Side-chain replacements in a minibinder against peptide deformylase

The target is peptide deformylase: MALLKIARMGHPVLLTPAQSVDAIDDPAVQSLIDDMIETMFDAAGAGLAAPQVHVSKRIIVYRTPPGRVEEESDQDDSVKVLVNPVLKPSGVETTLRLEGCLSIPGLRGWVPRYTRVFYEGYDRRGDRVAGEVGGFQANVLQHEVDHLDGVLYPMRMTDLRLIGFDTEAERHLRLDQIQGARS

The starting minibinder is: DDEPDEREARLLLRMAERRISTIELYSDDPAVFRRMGLSPAEREALRRELAEAYRAQYEAWRARR

Folding the sequences together gives this model.
């Protein structure tokens, strides 16, 4: 297993739609998944998409870090792998989520995300998986699948005043102050 | 004719060129519909085409194993 170099915002691989994986059992695909998981943990990330490690394939890995449990499905802290994932909003309700990205180090931003999503795709064994989630898993799934579509979280933001350096954001980029001022 | 993986790649590229992400294609929000500039019929056709491309690619892989 190896630690992979993480692409940073500005690199074109992050702006291009990723291609589907056809041979999920290919040893190169399995090795990539192992390396992505190791890279995600080394960087202390909650998710990683293959384009972020310079591979334009529709593969994501994710987990619920300690302290990020918001609903029952988030309590499973095992690493999840989705190959060729598809997300569908479950309704139209959105909420602002405070996000960061390993490809945009040092920044945080408030991003409108659907509160619940349906997902489907394949696990690393090639077996079909599907479900509906909310909470943190809905957030991380939308973030990571956006990478597969060439979308970075600032592109989803409706108000760029809500992005800032993480050293400032805890004190000054607070949702209760922002939402009150914007009403 | 097209291999399933080539059909899908062209579909995803067409969507990206029009600034349509895969999750937005499945949104029922009227504001998202208007931004995409697709008729209801075009939207449903794209949803079916994407779903079929993923299924066809997976089935082709399984058949070659």
């Amino acid at each position: 297993m190896a630690l992979l170099k993480i692409a940073r915002m500005g690199h074109p691989v992050l702006l291009t739609p990723a291609q589907s994986v056809d041979a999920i059992d290919d040893p190169a695909v399995q090795s990539l998944i192992d390396d992505m998981i190791e890279t995600m943990f080394d960087a202390a990330g909650a998710g990683l998409a293959a384009p972020q490690v310079h591979v334009s394939k529709r593969i994501i890995v994710y987990r619920t870090p300690p302290g990020r449990v918001e609903e029952e499905s988030d309590q499973d802290d095992s690493v999840k792998v989705l190959v060729n994932p598809v997300l569908k909003p479950s309704g139209v309700e959105t909420t602002l989520r405070l996000e960061g990205c390993l490809s945009i180090p040092g920044l945080r931003g408030w991003v409108p995300r659907y509160t619940r999503v349906f997902y489907e795709g394949y696990d690393r064994r090639g077996d079909r998986v599907a479900g509906e989630v909310g909470g943190f898993q809905a957030n991380v799934l939308q973030h990571e699948v956006d990478h597969l579509d060439g979308v970075l979280y600032p592109m989803r933001m409706t108000d760029l005043r809500l992005i800032g350096f993480d050293t400032e954001a805890e004190r000054h980029l607070r949702l209760d102050q922002i939402q009150g001022a914007r009403s | 004719d097209d291999e399933p993986d080539e059909r899908e790649a062209r579909l995803l590229l067409r969507m990206a060129e029009r600034r349509i992400s895969t999750i937005e294609l499945y949104s029922d929000d009227p504001a998202v519909f208007r931004r995409m500039g697709l008729s209801p019929a075009e939207r449903e056709a794209l949803r079916r085409e994407l779903a079929e491309a993923y299924r066809a690619q997976y089935e082709a892989w399984r058949a070659r194993r």

Every structure described here, and every gain or loss in binding, is a computational estimate rather than a measurement.

Computed against the starting design, Glu24→Val is strongly negative for binding. Glu24 sits in the binder's second helix and forms a salt bridge with target Arg156. Valine has neither the charge nor the reach to do that, and the candidate cannot be placed on the target with confidence, which suggests that the charge pair matters.

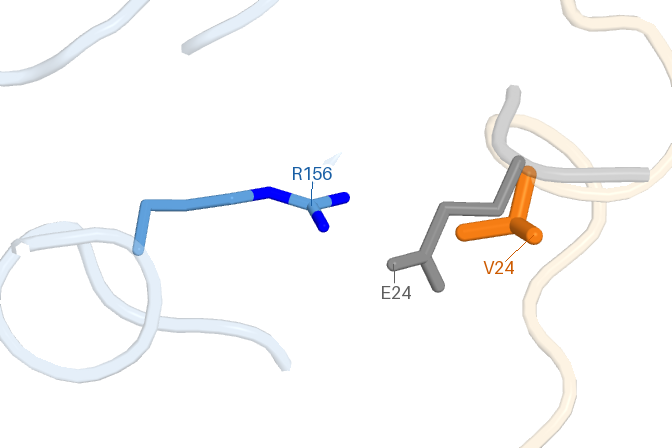
Glu24→Val laid onto the earlier pose near target Arg156, with the old side chain in gray, the new one in orange and the target in blue. Dashes in these pictures mark polar contacts in a single prediction; only those that persist from model to model count as bonds in the text.

As for Asp29→Glu, the binder ends up with weaker predicted binding. Asp29, in the loop after the second helix, only grazes target Val92. Glutamate keeps the charge and adds a methylene, yet no reliable pose emerges. So faint a contact does not explain the loss, and the starting design remains the running best.

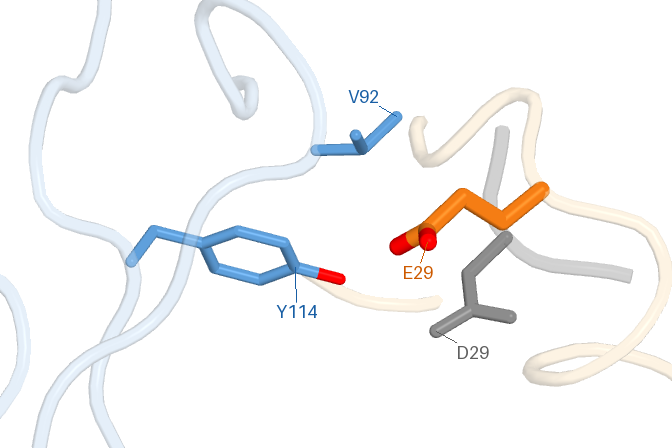
Asp29→Glu, with target Val92 and Tyr114.

Asp5→Gln is expected to make the binder more potent at binding than the running best. In the first helix, Asp5 holds a negative charge close to target Asp22. Glutamine is neutral and hydrogen bonds to the backbone of target Ser20, so the gain plausibly comes from trading a repulsion for a favorable polar contact. This candidate becomes the running best, and Gln5 is carried forward.

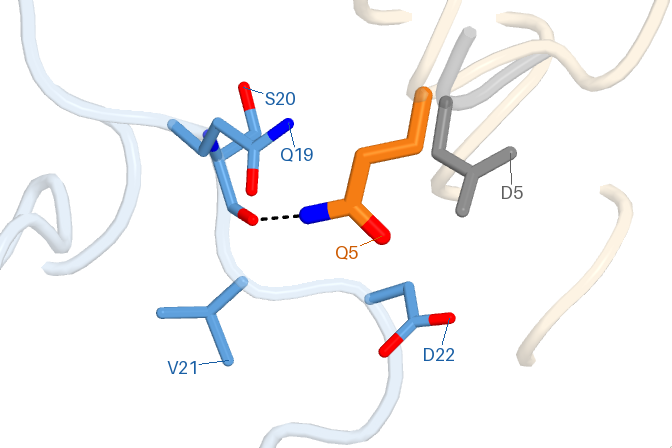
Asp5→Gln beside target Gln19, Ser20, Val21 and Asp22.

With Thr22→Tyr, the story is one of much weaker modelled binding. Thr22, at the start of the binder's second helix, rests against target Asp149 and hydrogen bonds to it through both backbone and side chain. The tyrosine candidate has no trustworthy pose. Its ring is probably too large for this close fit and would put the hydroxyl far from where threonine holds it.

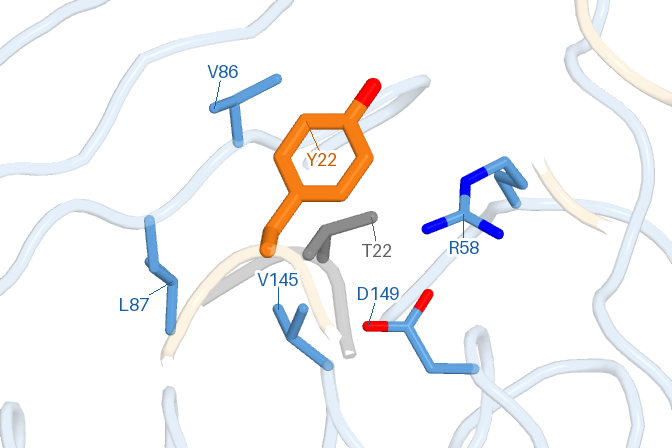
Thr22→Tyr laid onto the earlier pose, with target Arg58, Val86, Leu87, Val145 and Asp149.

Set against the running best, Asp28→Asn computes as a large loss in binding. This binder loop residue makes only glancing contact with target Val92, yet swapping its acid for an amide leaves the placement of the binder uncertain. The contacts offer no explanation, though aspartate might help shape the loop itself.

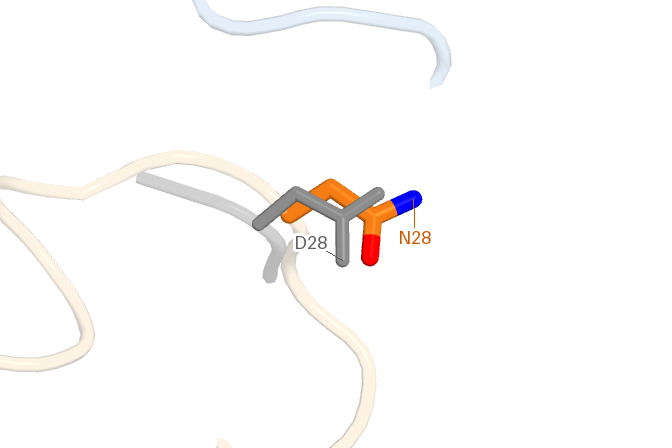
Asp28→Asn laid onto the earlier pose, with no target residue close enough to be drawn.

As for Leu13→Phe, the binder is predicted to end up binding far worse. Leu13 in the first helix lies against target Pro17, and phenylalanine keeps that contact while also reaching target Thr16. Elsewhere, binder Ser27 gains contact with target Pro89, but binder Arg65 loses its salt bridge to target Asp25. The larger ring may alter how the binder sits, at a cost the added packing does not repay.

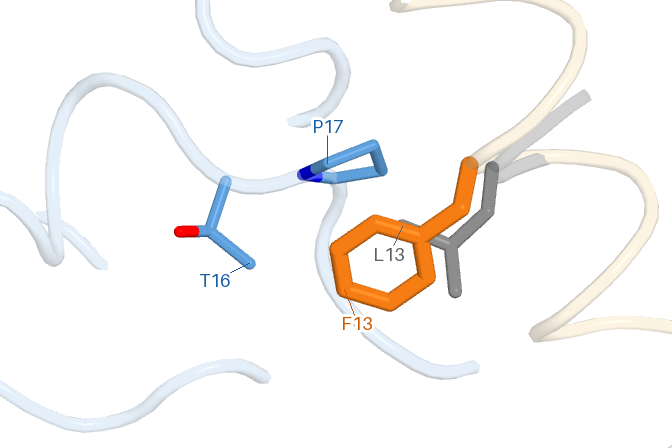
Leu13→Phe next to target Thr16 and Pro17.

Ile23→Asp is predicted to render the binder far less potent than the running best. From the second helix, Ile23 nestles among target Leu87, Pro89, Tyr114 and Gln142. With aspartate there is no convincing pose, presumably because a carboxylate gives up the hydrophobic packing and is costly to remove from water.

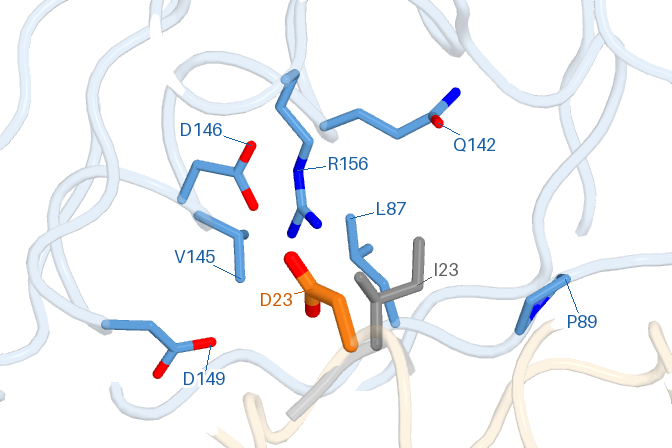
Ile23→Asp laid onto the earlier pose, with target residues including Leu87, Pro89, Gln142 and Asp146.

Here is how Ser27→Ile fares: it binds worse in the model. Ser27, just past the binder's second helix, hydrogen bonds to target Tyr114, whereas isoleucine simply leans on that residue. Binder Ile23 also loses contact with target Tyr114 and Gln142, and binder Asp29 with target Val92. The branched side chain seems to disturb its neighbors as well as sacrificing the hydrogen bond.

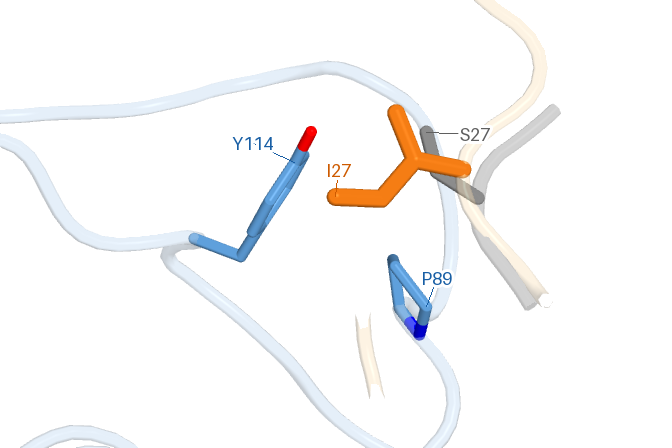
Ser27→Ile, with target Pro89 and Tyr114.

The computed comparison of Glu24→Leu with the running best is strongly negative for binding. Leucine cannot form the salt bridge to target Arg156, and no dependable pose is found. It is longer than valine and better suited to a helix, so their shared result points to the missing carboxylate as the likely cause.

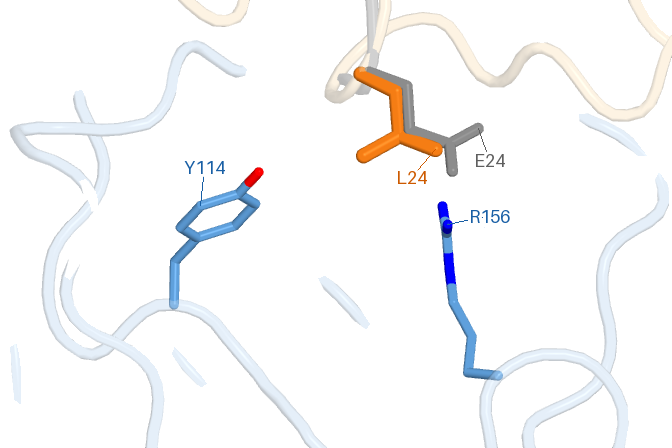
Glu24→Leu, with target Tyr114 and Arg156.

With Ile23→Thr, the binder ends up with lower predicted affinity. Threonine keeps the contact with target Pro89 but gives up Leu87, Tyr114 and Gln142. New packing of binder Glu24 against target Arg156, and of binder Ser27 against target Pro89, does not make up the difference. The loss is milder than with aspartate, perhaps because threonine is uncharged and retains isoleucine's branched shape.

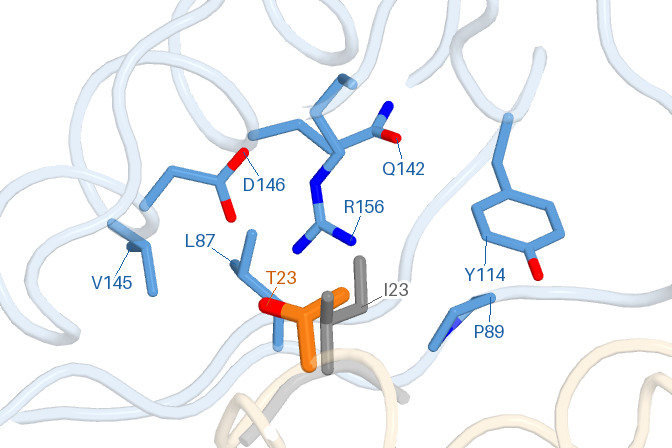
Ile23→Thr among target residues including Leu87, Pro89, Tyr114 and Gln142.

Asp29→Met is expected to leave the binder much less potent than the running best. In that design, binder Asp29 lies against target Val92. Methionine might seem a natural partner for valine, but the candidate has no well-defined pose. Since glutamate also does poorly here, the loop may need aspartate's short length as well as its charge.

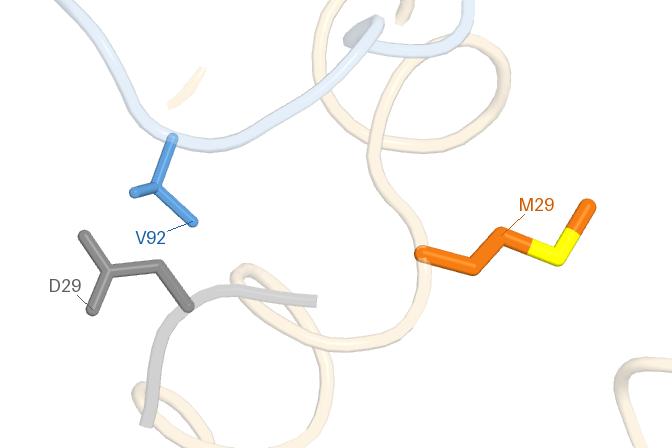
Asp29→Met laid onto the earlier pose near target Val92.

The upshot for Leu13→Arg is weaker predicted binding. Where binder Leu13 sits against target Pro17, arginine hardly reaches it. A proline ring offers a small nonpolar surface, and with phenylalanine also disfavored, leucine appears to have a suitable combination of size and hydrophobicity.

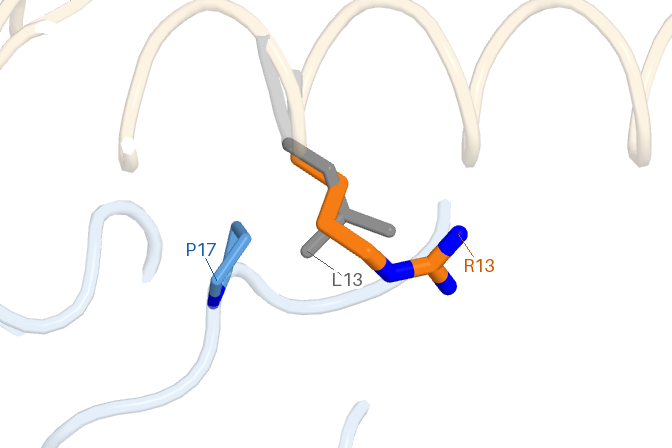
Leu13→Arg beside target Pro17.

Computed against the running best, Ser27→Leu is a large setback for binding. Leucine has no hydroxyl to keep the hydrogen bond to target Tyr114, and the binder can no longer be positioned reliably. Together with the isoleucine result, this suggests that the loop position suits a small polar side chain.

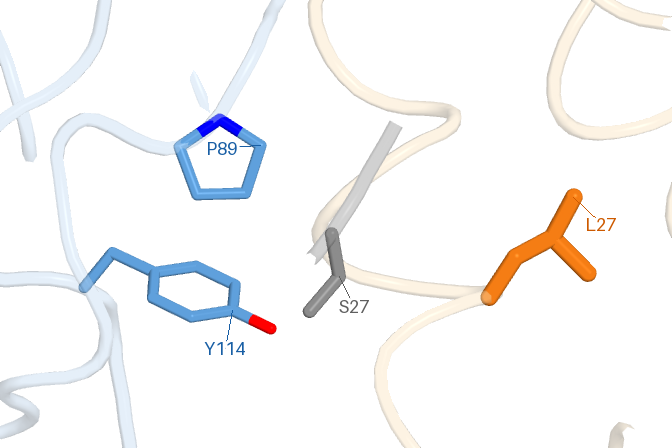
Ser27→Leu laid onto the earlier pose, with target Pro89 and Tyr114.

As for Gln57→Val, the binder ends up binding better in the prediction. Gln57 in the fourth helix only skims target Ser20, Val21 and Asp22, while valine settles against Asp22. Binder Tyr26 loses its contact with target Val86, and binder Arg65 its salt bridge to target Asp25, so the contacts only partly explain the gain. A compact side chain may simply fit more snugly here. Val57 joins Gln5 in the running best.

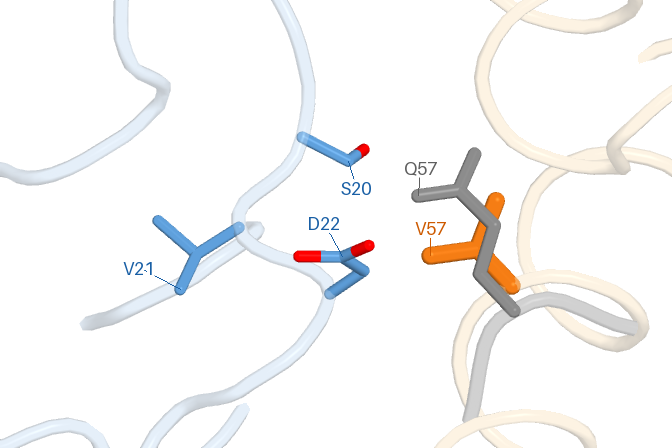
Gln57→Val, with target Ser20, Val21 and Asp22.

Glu8→Val is predicted to render the binder more potent than the running best. Glu8 in the first helix hydrogen bonds to the backbone and side chain of target Ser20, which valine scarcely touches. However, binder Gln5 now bonds to the side chain of that serine, binder Tyr54 bonds to target Arg58, and binder Tyr26 regains target Val86. The benefit is probably indirect, with glutamate's departure freeing the serine for Gln5. Val8 is carried forward.

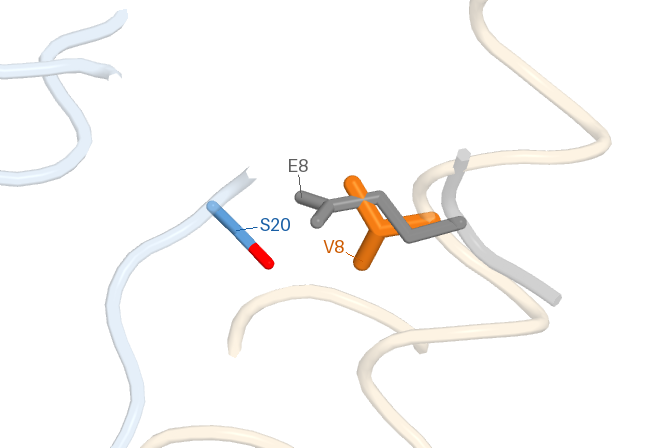
Glu8→Val next to target Ser20.

Here is what happens with Ile23→Phe: modelled binding is far worse. Isoleucine's packing against target Leu87, Pro89, Tyr114 and Gln142 disappears, the ring finds no consistent partner, and the binder moves on the target. Binder Gln5 loses a hydrogen bond to target Ser20, and binder Arg64 its salt bridge to target Asp22. Hydrophobicity alone appears insufficient, as the ring probably does not fit the site.

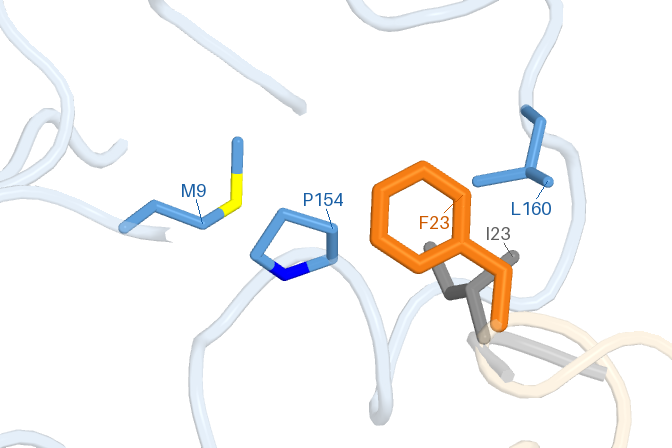
Ile23→Phe with the old binder laid onto the new pose, showing target Met9, Pro154 and Leu160.

Relative to the running best, Ser21→Asp computes as strongly negative for binding. Ser21, in the loop leading into the binder's second helix, touches target Asp149 and hydrogen bonds to target Arg156. Aspartate could in principle pair with the arginine, but no credible pose results. Repulsion from the target's nearby Asp146 and Asp149 is a likely reason.

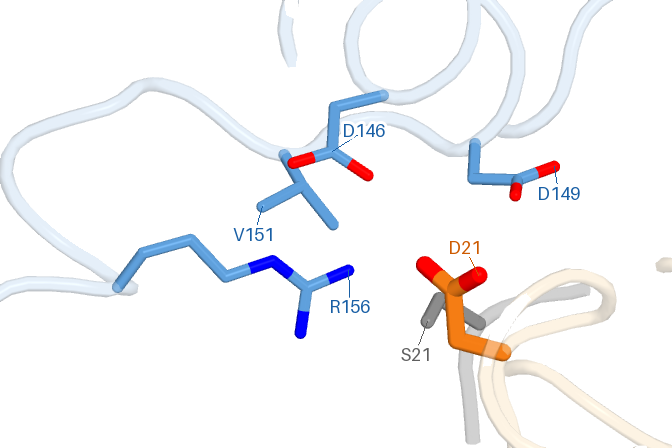
Ser21→Asp laid onto the earlier pose, with target Asp146, Asp149, Val151 and Arg156.

The best design overall carries Asp5→Gln/Glu8→Val/Gln57→Val. It is predicted to bind far better than the starting design, and its interface is modelled with confidence.

Its sequence is: DDEPQERVARLLLRMAERRISTIELYSDDPAVFRRMGLSPAEREALRRELAEAYRAVYEAWRARR

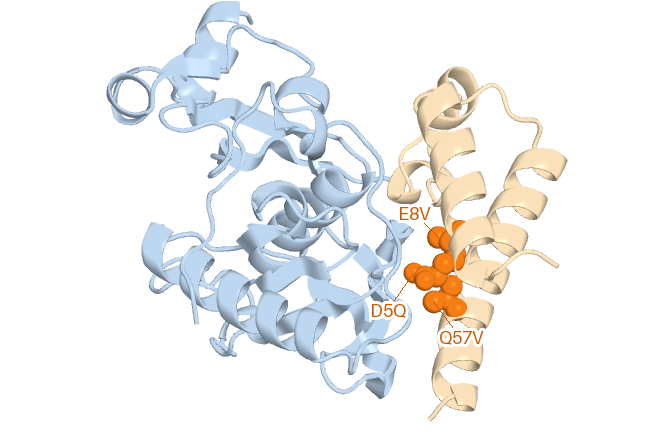
The whole final complex, with the target in pale blue, the binder in pale orange and the side chains that differ from the start as orange spheres.

For this target, the predictions favor a closely fitted segment in and around the binder's second helix. They prefer small hydroxyl side chains at binder positions 21 and 22 against target Asp149, isoleucine at 23 among target Leu87, Pro89, Tyr114 and Gln142, and glutamate at 24 to pair with target Arg156. In the following loop they favor serine at 27 for target Tyr114, and aspartates at 28 and 29 for reasons the contacts leave open.

The gains come in the binder's first and fourth helices, facing target Ser20 to Asp22, where the predictions favor a neutral hydrogen-bonding glutamine at 5 and compact valines at 8 and 57. Leucine is preferred at 13, by target Pro17. The final model also rests on binder Leu12 and Tyr54 at target Arg58, binder Ala16 at target Pro17, binder Tyr26 at target Val86 and Lys88, and binder Tyr58 at target Tyr122. Binder Trp61 lies across target Asp22 to Asp25, and those acids pair with binder Arg64 and Arg65, respectively. None of these supporting positions is varied, so their preferences are untested.

The predictions argue against placing binder acids near the target's acids at positions 5 and 21, removing the charge at 24, adding bulk at 13, 22 or 27, and making 23 polar or aromatic. They also urge caution in the loop at 28 and 29, where even conservative replacements lower the expected affinity despite little contact with the target.